Scientist: The site is a largely helical surface where greasy side chains lie among charged ones, so a binder must cover the former without leaving the latter buried and unpaired. The target is a bacteriocin immunity protein from Actinomycetes, and the binder is a nanobody, numbered sequentially along its chain.

Target: MNIEIEDFIDVLNEGLKKYLKQNNYSVDKSFYDQLEKKLHHELSRPFNEQLFTPTQLLNNYVQKNLNSTLRLTPFDLGEEFRSTLLRWGVAKAKFLDE

Starting nanobody: DVQLVESGGGLVQAGGSLRLSCAASGFTFSDYFMYWGRQAPGKGREWVSGIDSSGGATAYASSVKGRFTISRDNAKNTLYLQMNNLKPEDTALYYCVKFPWSERTGEKTGPGSVYWGQGTQVTVSS

The predicted pose of the binder on its target:
């Protein structure tokens, strides 16, 4: 199953929303809009050229924009995120072999 | 050194079952996404199934969903693929695959290298 980058980013954002709510952070729409642009930019690059994993991108963004020491893992972002990340990695591995 | 050693392949009639194993060493197995891939004669490599570090999340190619089950035993550093209702189209060299992403940290450890084992042959006769 192929995963469109926009659908992957939606899953990332939904996982992050749940996590931030559970940890009593309140953010506005612009926080997610800016995050989406950063994710789209990096995750659109060839896998071997990507500097950061999706989880690292979220951590860097969250720590900077919330002035926080939060350290997110795929487990913090939920089961749907982990399943989607798994499929995303497979699609990118095929490009590395080409 | 990362090592991935597959076993359990063989010749089986269509409709039959096989269970593949992959013994992993040289890394902390329980931290990583693991995958099965395959390559049929004269074709490119194809992903088959993937599993997260805990075994709680799995994914399958549409061609095998409902017939194959991926699992892992982190205490034994072993990845499994249970293959049921095998078809001639499943004939391939099956590979255990390690991704570079650590699920414990969410970070890419080392270069963005994907490691493939040597493979185990599965041949399904009609």
């Amino acid at each position: 199953m192929n995963i469109e980058i926009e659908d992957f980013i939606d899953v990332l954002n939904e996982g992050l929303k749940k996590y931030l709510k559970q940890n009593n952070y309140s953010v506005d729409k612009s926080f997610y809009d800016q995050l989406e642009k950063k994710l789209h930019h990096e995750l659109s690059r060839p896998f071997n050229e990507q500097l950061f994993t999706p989880t690292q991108l979220l951590n860097n963004y969250v720590q900077k924009n919330l002035n926080s020491t939060l350290r997110l893992t795929p487990f913090d972002l939920g089961e749907e995120f982990r399943s989607t990340l798994l499929r995303w990695g497979v699609a990118k591995a095929k490009f590395l072999d080409e | 050194d990362v090592q991935l050693v597959e076993s359990g392949g063989g010749l089986v009639q269509a409709g039959g079952s096989l269970r593949l194993s992959c013994a992993a060493s040289g890394f902390t197995f329980s931290d990583y996404f693991m995958y099965w891939g395959r390559q049929a004669p004269g074709k490119g490599r194809e992903w088959v199934s993937g599993i997260d570090s805990s075994g709680g999340a799995t994914a399958y190619a549409s061609s095998v969903k409902g017939r194959f089950t991926i699992s892992r035993d982190n205490a034994k550093n072993t990845l499994y693929l249970q293959m049921n209702n095998l078809k001639p189209e499943d004939t391939a060299l099956y590979y255990c695959v390690k991704f570079p992403w650590s699920e414990r940290t969410g970070e890419k450890t080392g270069p963005g290298s994907v490691y493939w084992g040597q493979g185990t042959q599965v041949t399904v006769s009609s």

Colleague: Every structure and binding effect here is computed, with nothing measured. The starting design has no reliable placement on the target, so its contacts are unknown.

Scientist: The first candidate combines Y35Q in CDR1 with F99W in CDR3. Does that raise binding?

Colleague: It doesn't; predicted binding falls. The placement stays uncertain, so contacts offer no explanation.

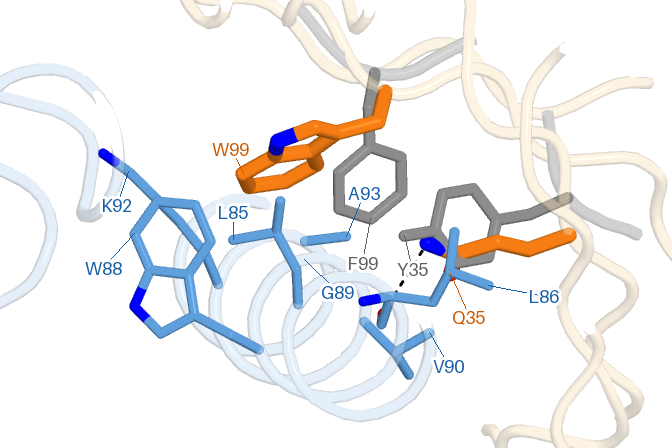
Y35Q and F99W near target Leu86, Trp88 and Val90, with old side chains gray, new ones orange and target residues blue. Dashes in these pictures mark polar contacts in a single prediction; the description keeps to bonds found in a majority of the models.

Scientist: Do Y35W and, in CDR3, V114M compromise recognition?

Colleague: Yes, in the prediction. Both add bulk, but without a dependable pose neither can be blamed.

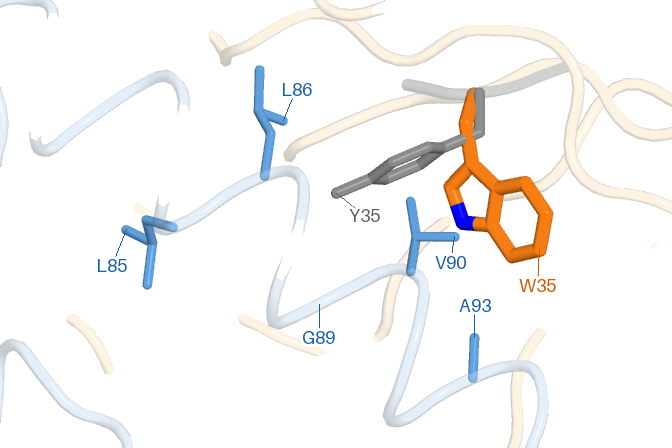
Y35W near target Leu86, Gly89 and Val90.

Scientist: Gain, loss or no change from D31N in CDR1 with E107R in CDR3?

Colleague: Essentially no predicted change. The nanobody becomes more positive and still finds no clear position.

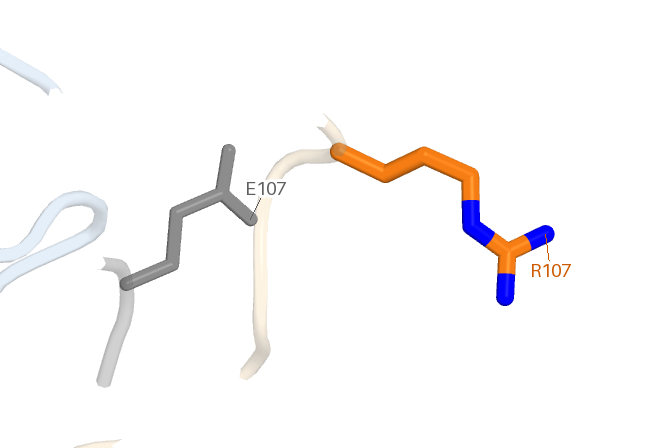
E107R, with the old binder laid onto the new pose and no target residue close enough to draw.

Scientist: Does W101V alone, in CDR3, raise binding?

Colleague: It doesn't; computed binding is about flat. Removing the large ring leaves the pose unresolved.

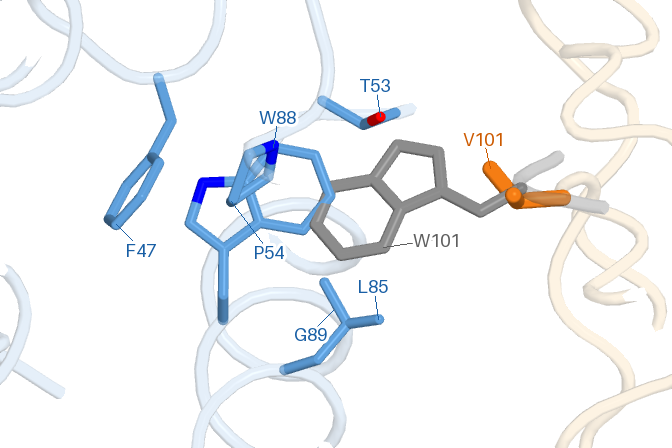
W101V near target Thr53, Leu85 and Trp88.

Scientist: Do D52E and G56S, both in CDR2, compromise recognition?

Colleague: No, modelled recognition is about the same. A pose does emerge, with Glu52 against target Leu86 and Ser56 grazing target Glu79 and Arg82, but the starting design remains the incumbent.

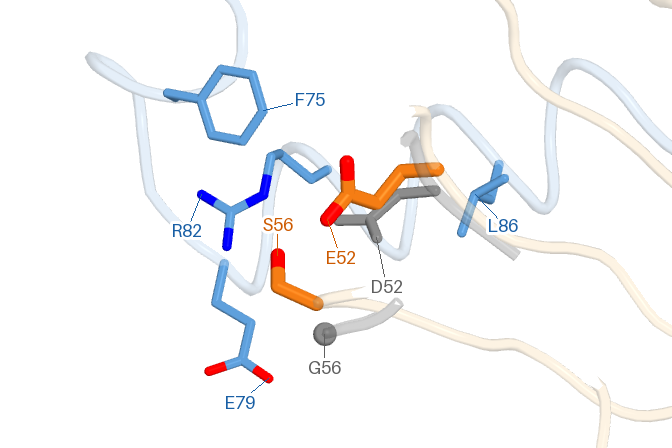
D52E and G56S near target Glu79, Arg82 and Leu86.

Scientist: Gain, loss or no change from Y35W with G56I?

Colleague: A predicted loss, with no trustworthy pose. Both candidates carrying Trp35 fare worse, which casts suspicion on it without isolating it.

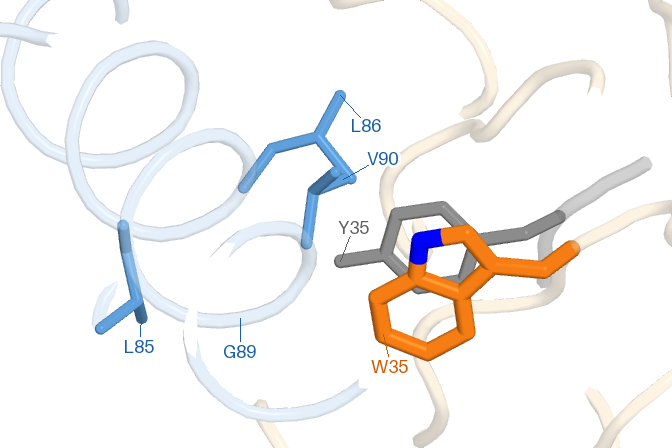
Y35W near target Leu85, Leu86 and Val90.

Scientist: Does F33R in CDR1 with T109V in CDR3 raise binding?

Colleague: It doesn't; expected binding stays roughly level, and the interface remains undefined.

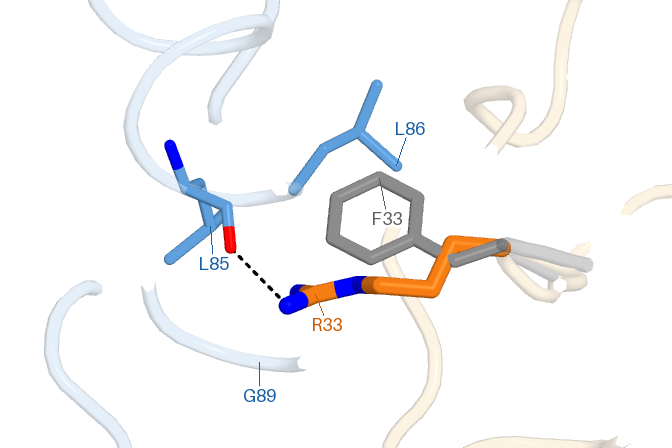
F33R near target Leu85, Leu86 and Gly89.

Scientist: Do W101F and K108F, both in CDR3, compromise recognition?

Colleague: No, predicted recognition improves, and this becomes the incumbent. Phe101 rests against target Thr53 and Leu85, and Phe108 against target Thr53, Trp88 and Lys92. The rings plausibly shield a nonpolar patch, including the lysine's hydrocarbon stem, though their contributions can't be separated.

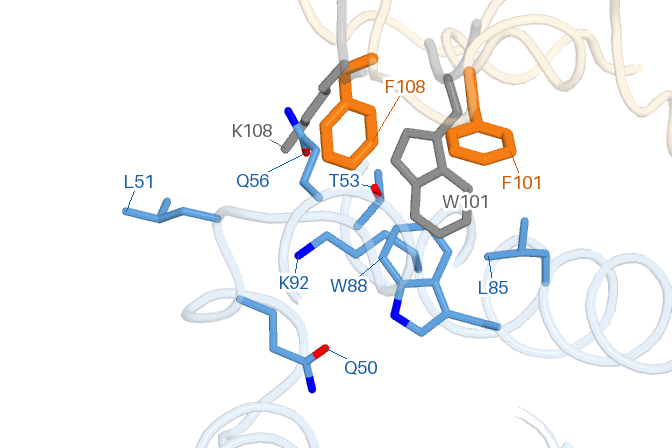
W101F and K108F near target Thr53, Leu85, Trp88 and Lys92.

Scientist: Gly112 in CDR3 only brushes target Leu96. Gain, loss or no change from G112L?

Colleague: A predicted gain, and it joins the incumbent. Leu112 now nestles against Leu96, probably burying greasy surface that glycine, lacking a side chain, leaves exposed.

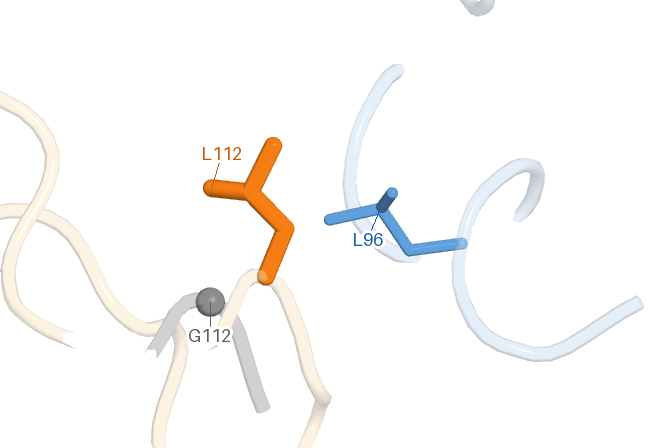
G112L beside target Leu96.

Scientist: Tyr35 lies against target Leu86 and Val90, and Ala59 in CDR2 touches target Met1. Does Y35K with A59V raise binding?

Colleague: It doesn't; modelled binding drops sharply and the pose becomes unreliable. A charge in that greasy spot may be costly, though Val59 could contribute. Every replacement of Tyr35 so far accompanies a loss, suggesting its ring fits particularly well.

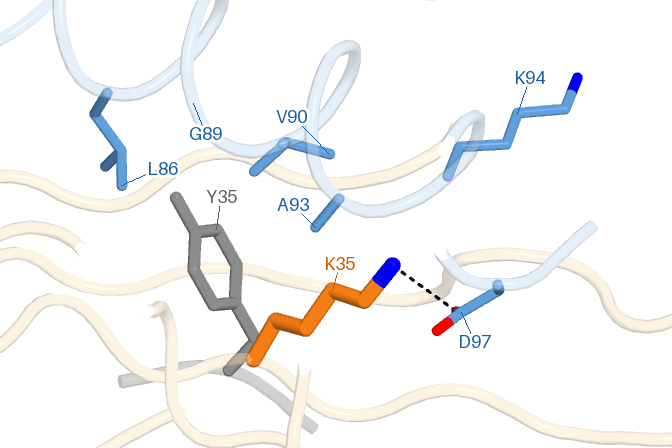
Y35K near target Leu86, Val90 and Ala93.

Scientist: Phe101 contacts target Thr53, Leu85 and Trp88, while Phe108 contacts Thr53, Trp88 and Lys92. Do F101W and F108Y compromise recognition?

Colleague: Yes, severely, in the prediction. Trp101 touches target Trp88 and Gly89, and Tyr108 keeps only Thr53. The binder's Phe99 also loses Trp88 and Lys92, and its Leu112 loses Leu96. The larger ring, the added hydroxyl or both seem to unseat the loop.

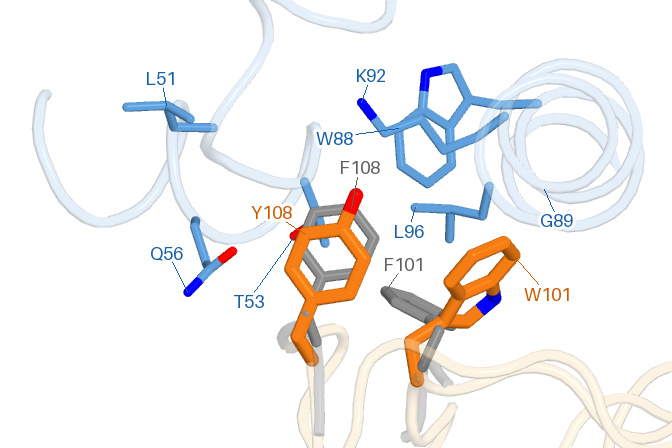
F101W and F108Y near target Thr53, Trp88 and Lys92.

Scientist: Glu103 in CDR3 touches target Pro74 and Phe75 and forms a salt bridge with Arg82. Gain, loss or no change from E103M?

Colleague: A computed loss. Met103 meets target Pro74 and Leu85 but cannot pair with the arginine. The binder's Ser54 gains target Phe75, while its Phe99 loses Trp88. The missing bridge may matter, but so may the shifts elsewhere.

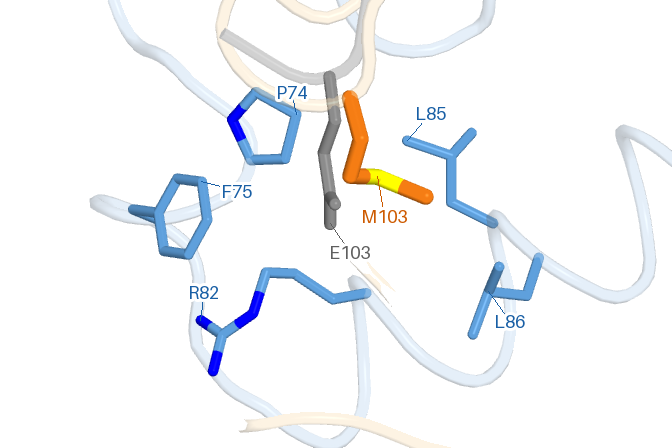
E103M near target Pro74, Arg82 and Leu85.

Scientist: Phe33 covers target Leu85 and Leu86, and Glu107 leans on target Gln56. Does F33G with E107K raise binding?

Colleague: It doesn't; predicted binding falls steeply, leaving no credible pose. Glycine would uncover the leucines, but the charge reversal could also be responsible.

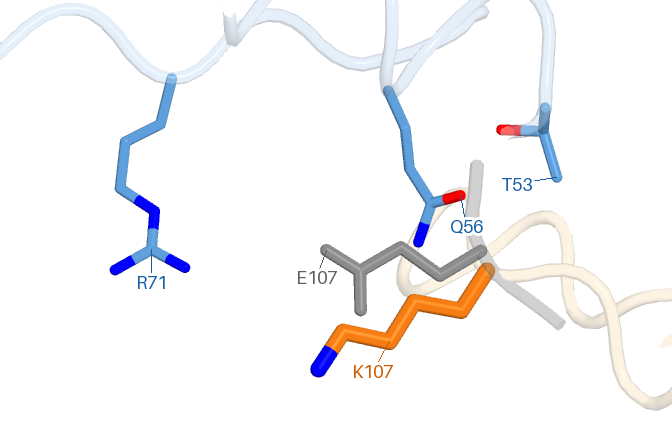
E107K near target Thr53, Gln56 and Arg71.

Scientist: Ile51 in CDR2 skims target Leu86, and the backbone of Gly106 in CDR3 hydrogen-bonds to target Thr53. Do I51P and G106F compromise recognition?

Colleague: Yes, modelled recognition suffers badly and the placement is uncertain. Proline can disrupt a strand, and replacing glycine can strain a turn, so either might distort the binding surface.

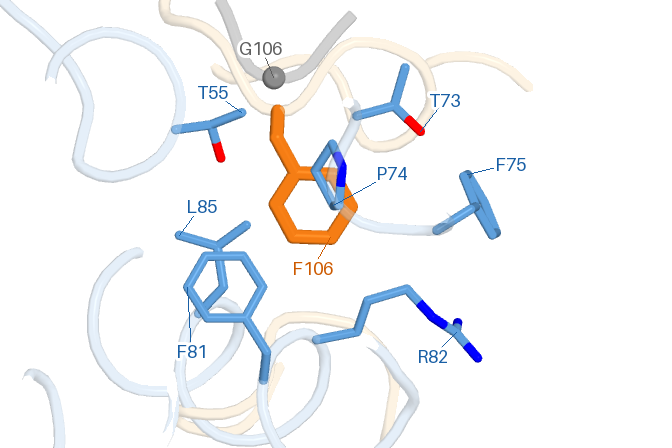
G106F, with the variant laid onto the earlier design's pose, near target Thr73, Pro74 and Phe75.

Scientist: With Phe33 still on those leucines and Ile51 at the edge of Leu86, is F33Y with I51M a gain, a loss or no change?

Colleague: A large predicted loss. Yet Tyr33 keeps both leucines and adds a hydrogen bond to the backbone of target Arg82, while Met51 still skims Leu86. The contacts don't explain this result.

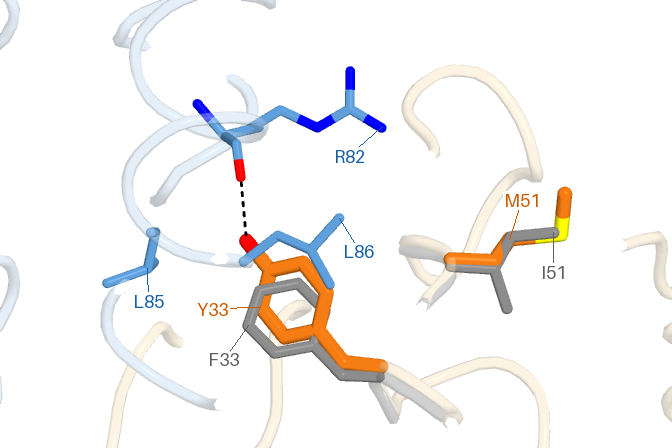
F33Y and I51M near target Arg82, Leu85 and Leu86.

Scientist: From the same Phe33 contacts, and Ala59 against target Met1, does F33I with A59D raise binding?

Colleague: It does in the prediction, and both mutations enter the incumbent. Ile33 keeps only Leu86. Asp59 contacts target Met1, Leu86 and Arg87, forming a salt bridge with that arginine. The binder's Trp47, Ser54 and Ala57 gain target Ala93, Phe75 and Arg82, respectively. Meanwhile its Phe99 loses Leu96, and its Glu103 loses Phe75 and the Arg82 bridge. The new charge pair is a plausible cause, but neither mutation is tried alone.

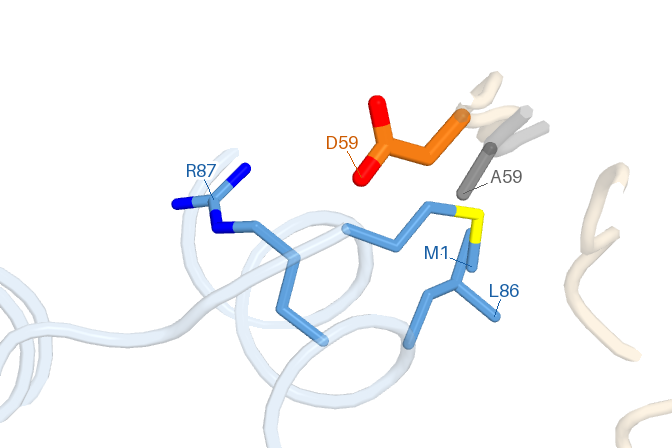
A59D near target Met1, Leu86 and Arg87.

Scientist: Asp31 has no lasting target contact, and Glu103 now touches just target Pro74. Do D31N and E103M compromise recognition?

Colleague: Yes, computed recognition weakens. Asn31 makes no lasting contact either, while Met103 spreads over target Pro74, Phe75, Arg82 and Leu85. The binder's Tyr35 loses a hydrogen bond to the Val90 backbone, and its Phe101 loses Pro74. Glu103 has no salt bridge to lose this time, so disturbed contacts elsewhere better fit both Met103 candidates, though Asn31 may contribute here.

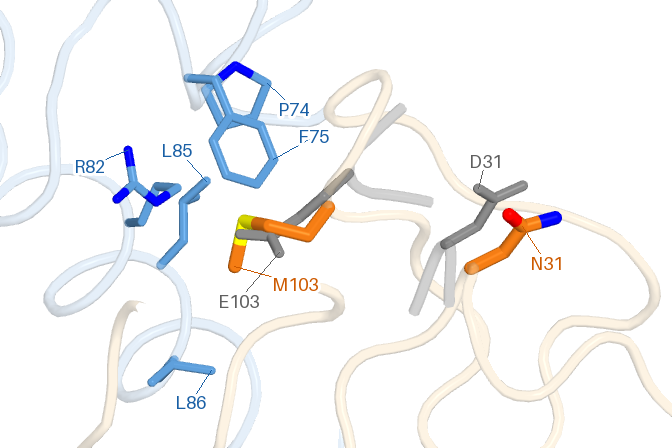
D31N and E103M, with target Pro74, Phe75, Arg82 and Leu85.

Scientist: Which design is best overall?

Colleague: The one carrying F33I, A59D, W101F, K108F and G112L. It is predicted to bind far better than the start, with moderate confidence in its interface.

Final nanobody: DVQLVESGGGLVQAGGSLRLSCAASGFTFSDYIMYWGRQAPGKGREWVSGIDSSGGATDYASSVKGRFTISRDNAKNTLYLQMNNLKPEDTALYYCVKFPFSERTGEFTGPLSVYWGQGTQVTVSS

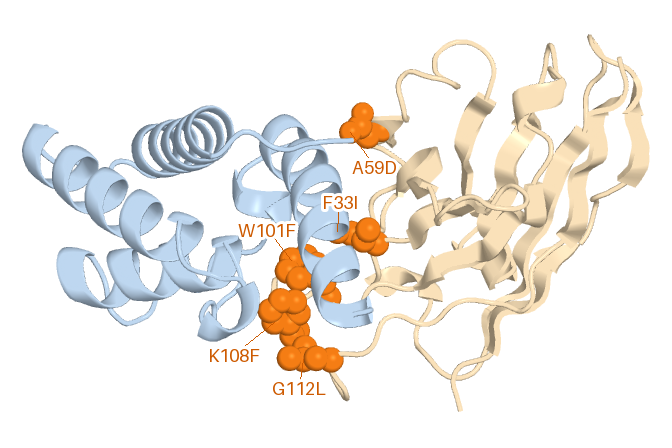
The whole final complex, with the target pale blue, the binder pale orange and side chains that differ from the start as orange spheres.

Scientist: What does this target want from a binder?

Colleague: The predictions favor nonpolar cover along the target helix from Leu85 to Leu96. Binder Phe99, Phe101 and Phe108 gather around target Trp88, Leu112 and Val114 meet Leu96, and Ile33 sits on Leu86. Binder Tyr35 lies on Leu86 and Val90 and hydrogen-bonds to their backbone, with framework Trp47 covering Val90 and Ala93.

Around that core, the predictions favor complementary charges: binder Asp59 with target Arg87, Asp52 with Arg82, and framework Arg45 with Asp97. They also favor keeping binder Gly106, whose backbone bonds to target Thr53.

They argue against methionine at binder position 103. On evidence from paired mutations only, they also discourage replacing Tyr35 or Ile51, putting glycine or tyrosine at 33, and enlarging the rings at 101 and 108. An extra contact does not guarantee better predicted binding.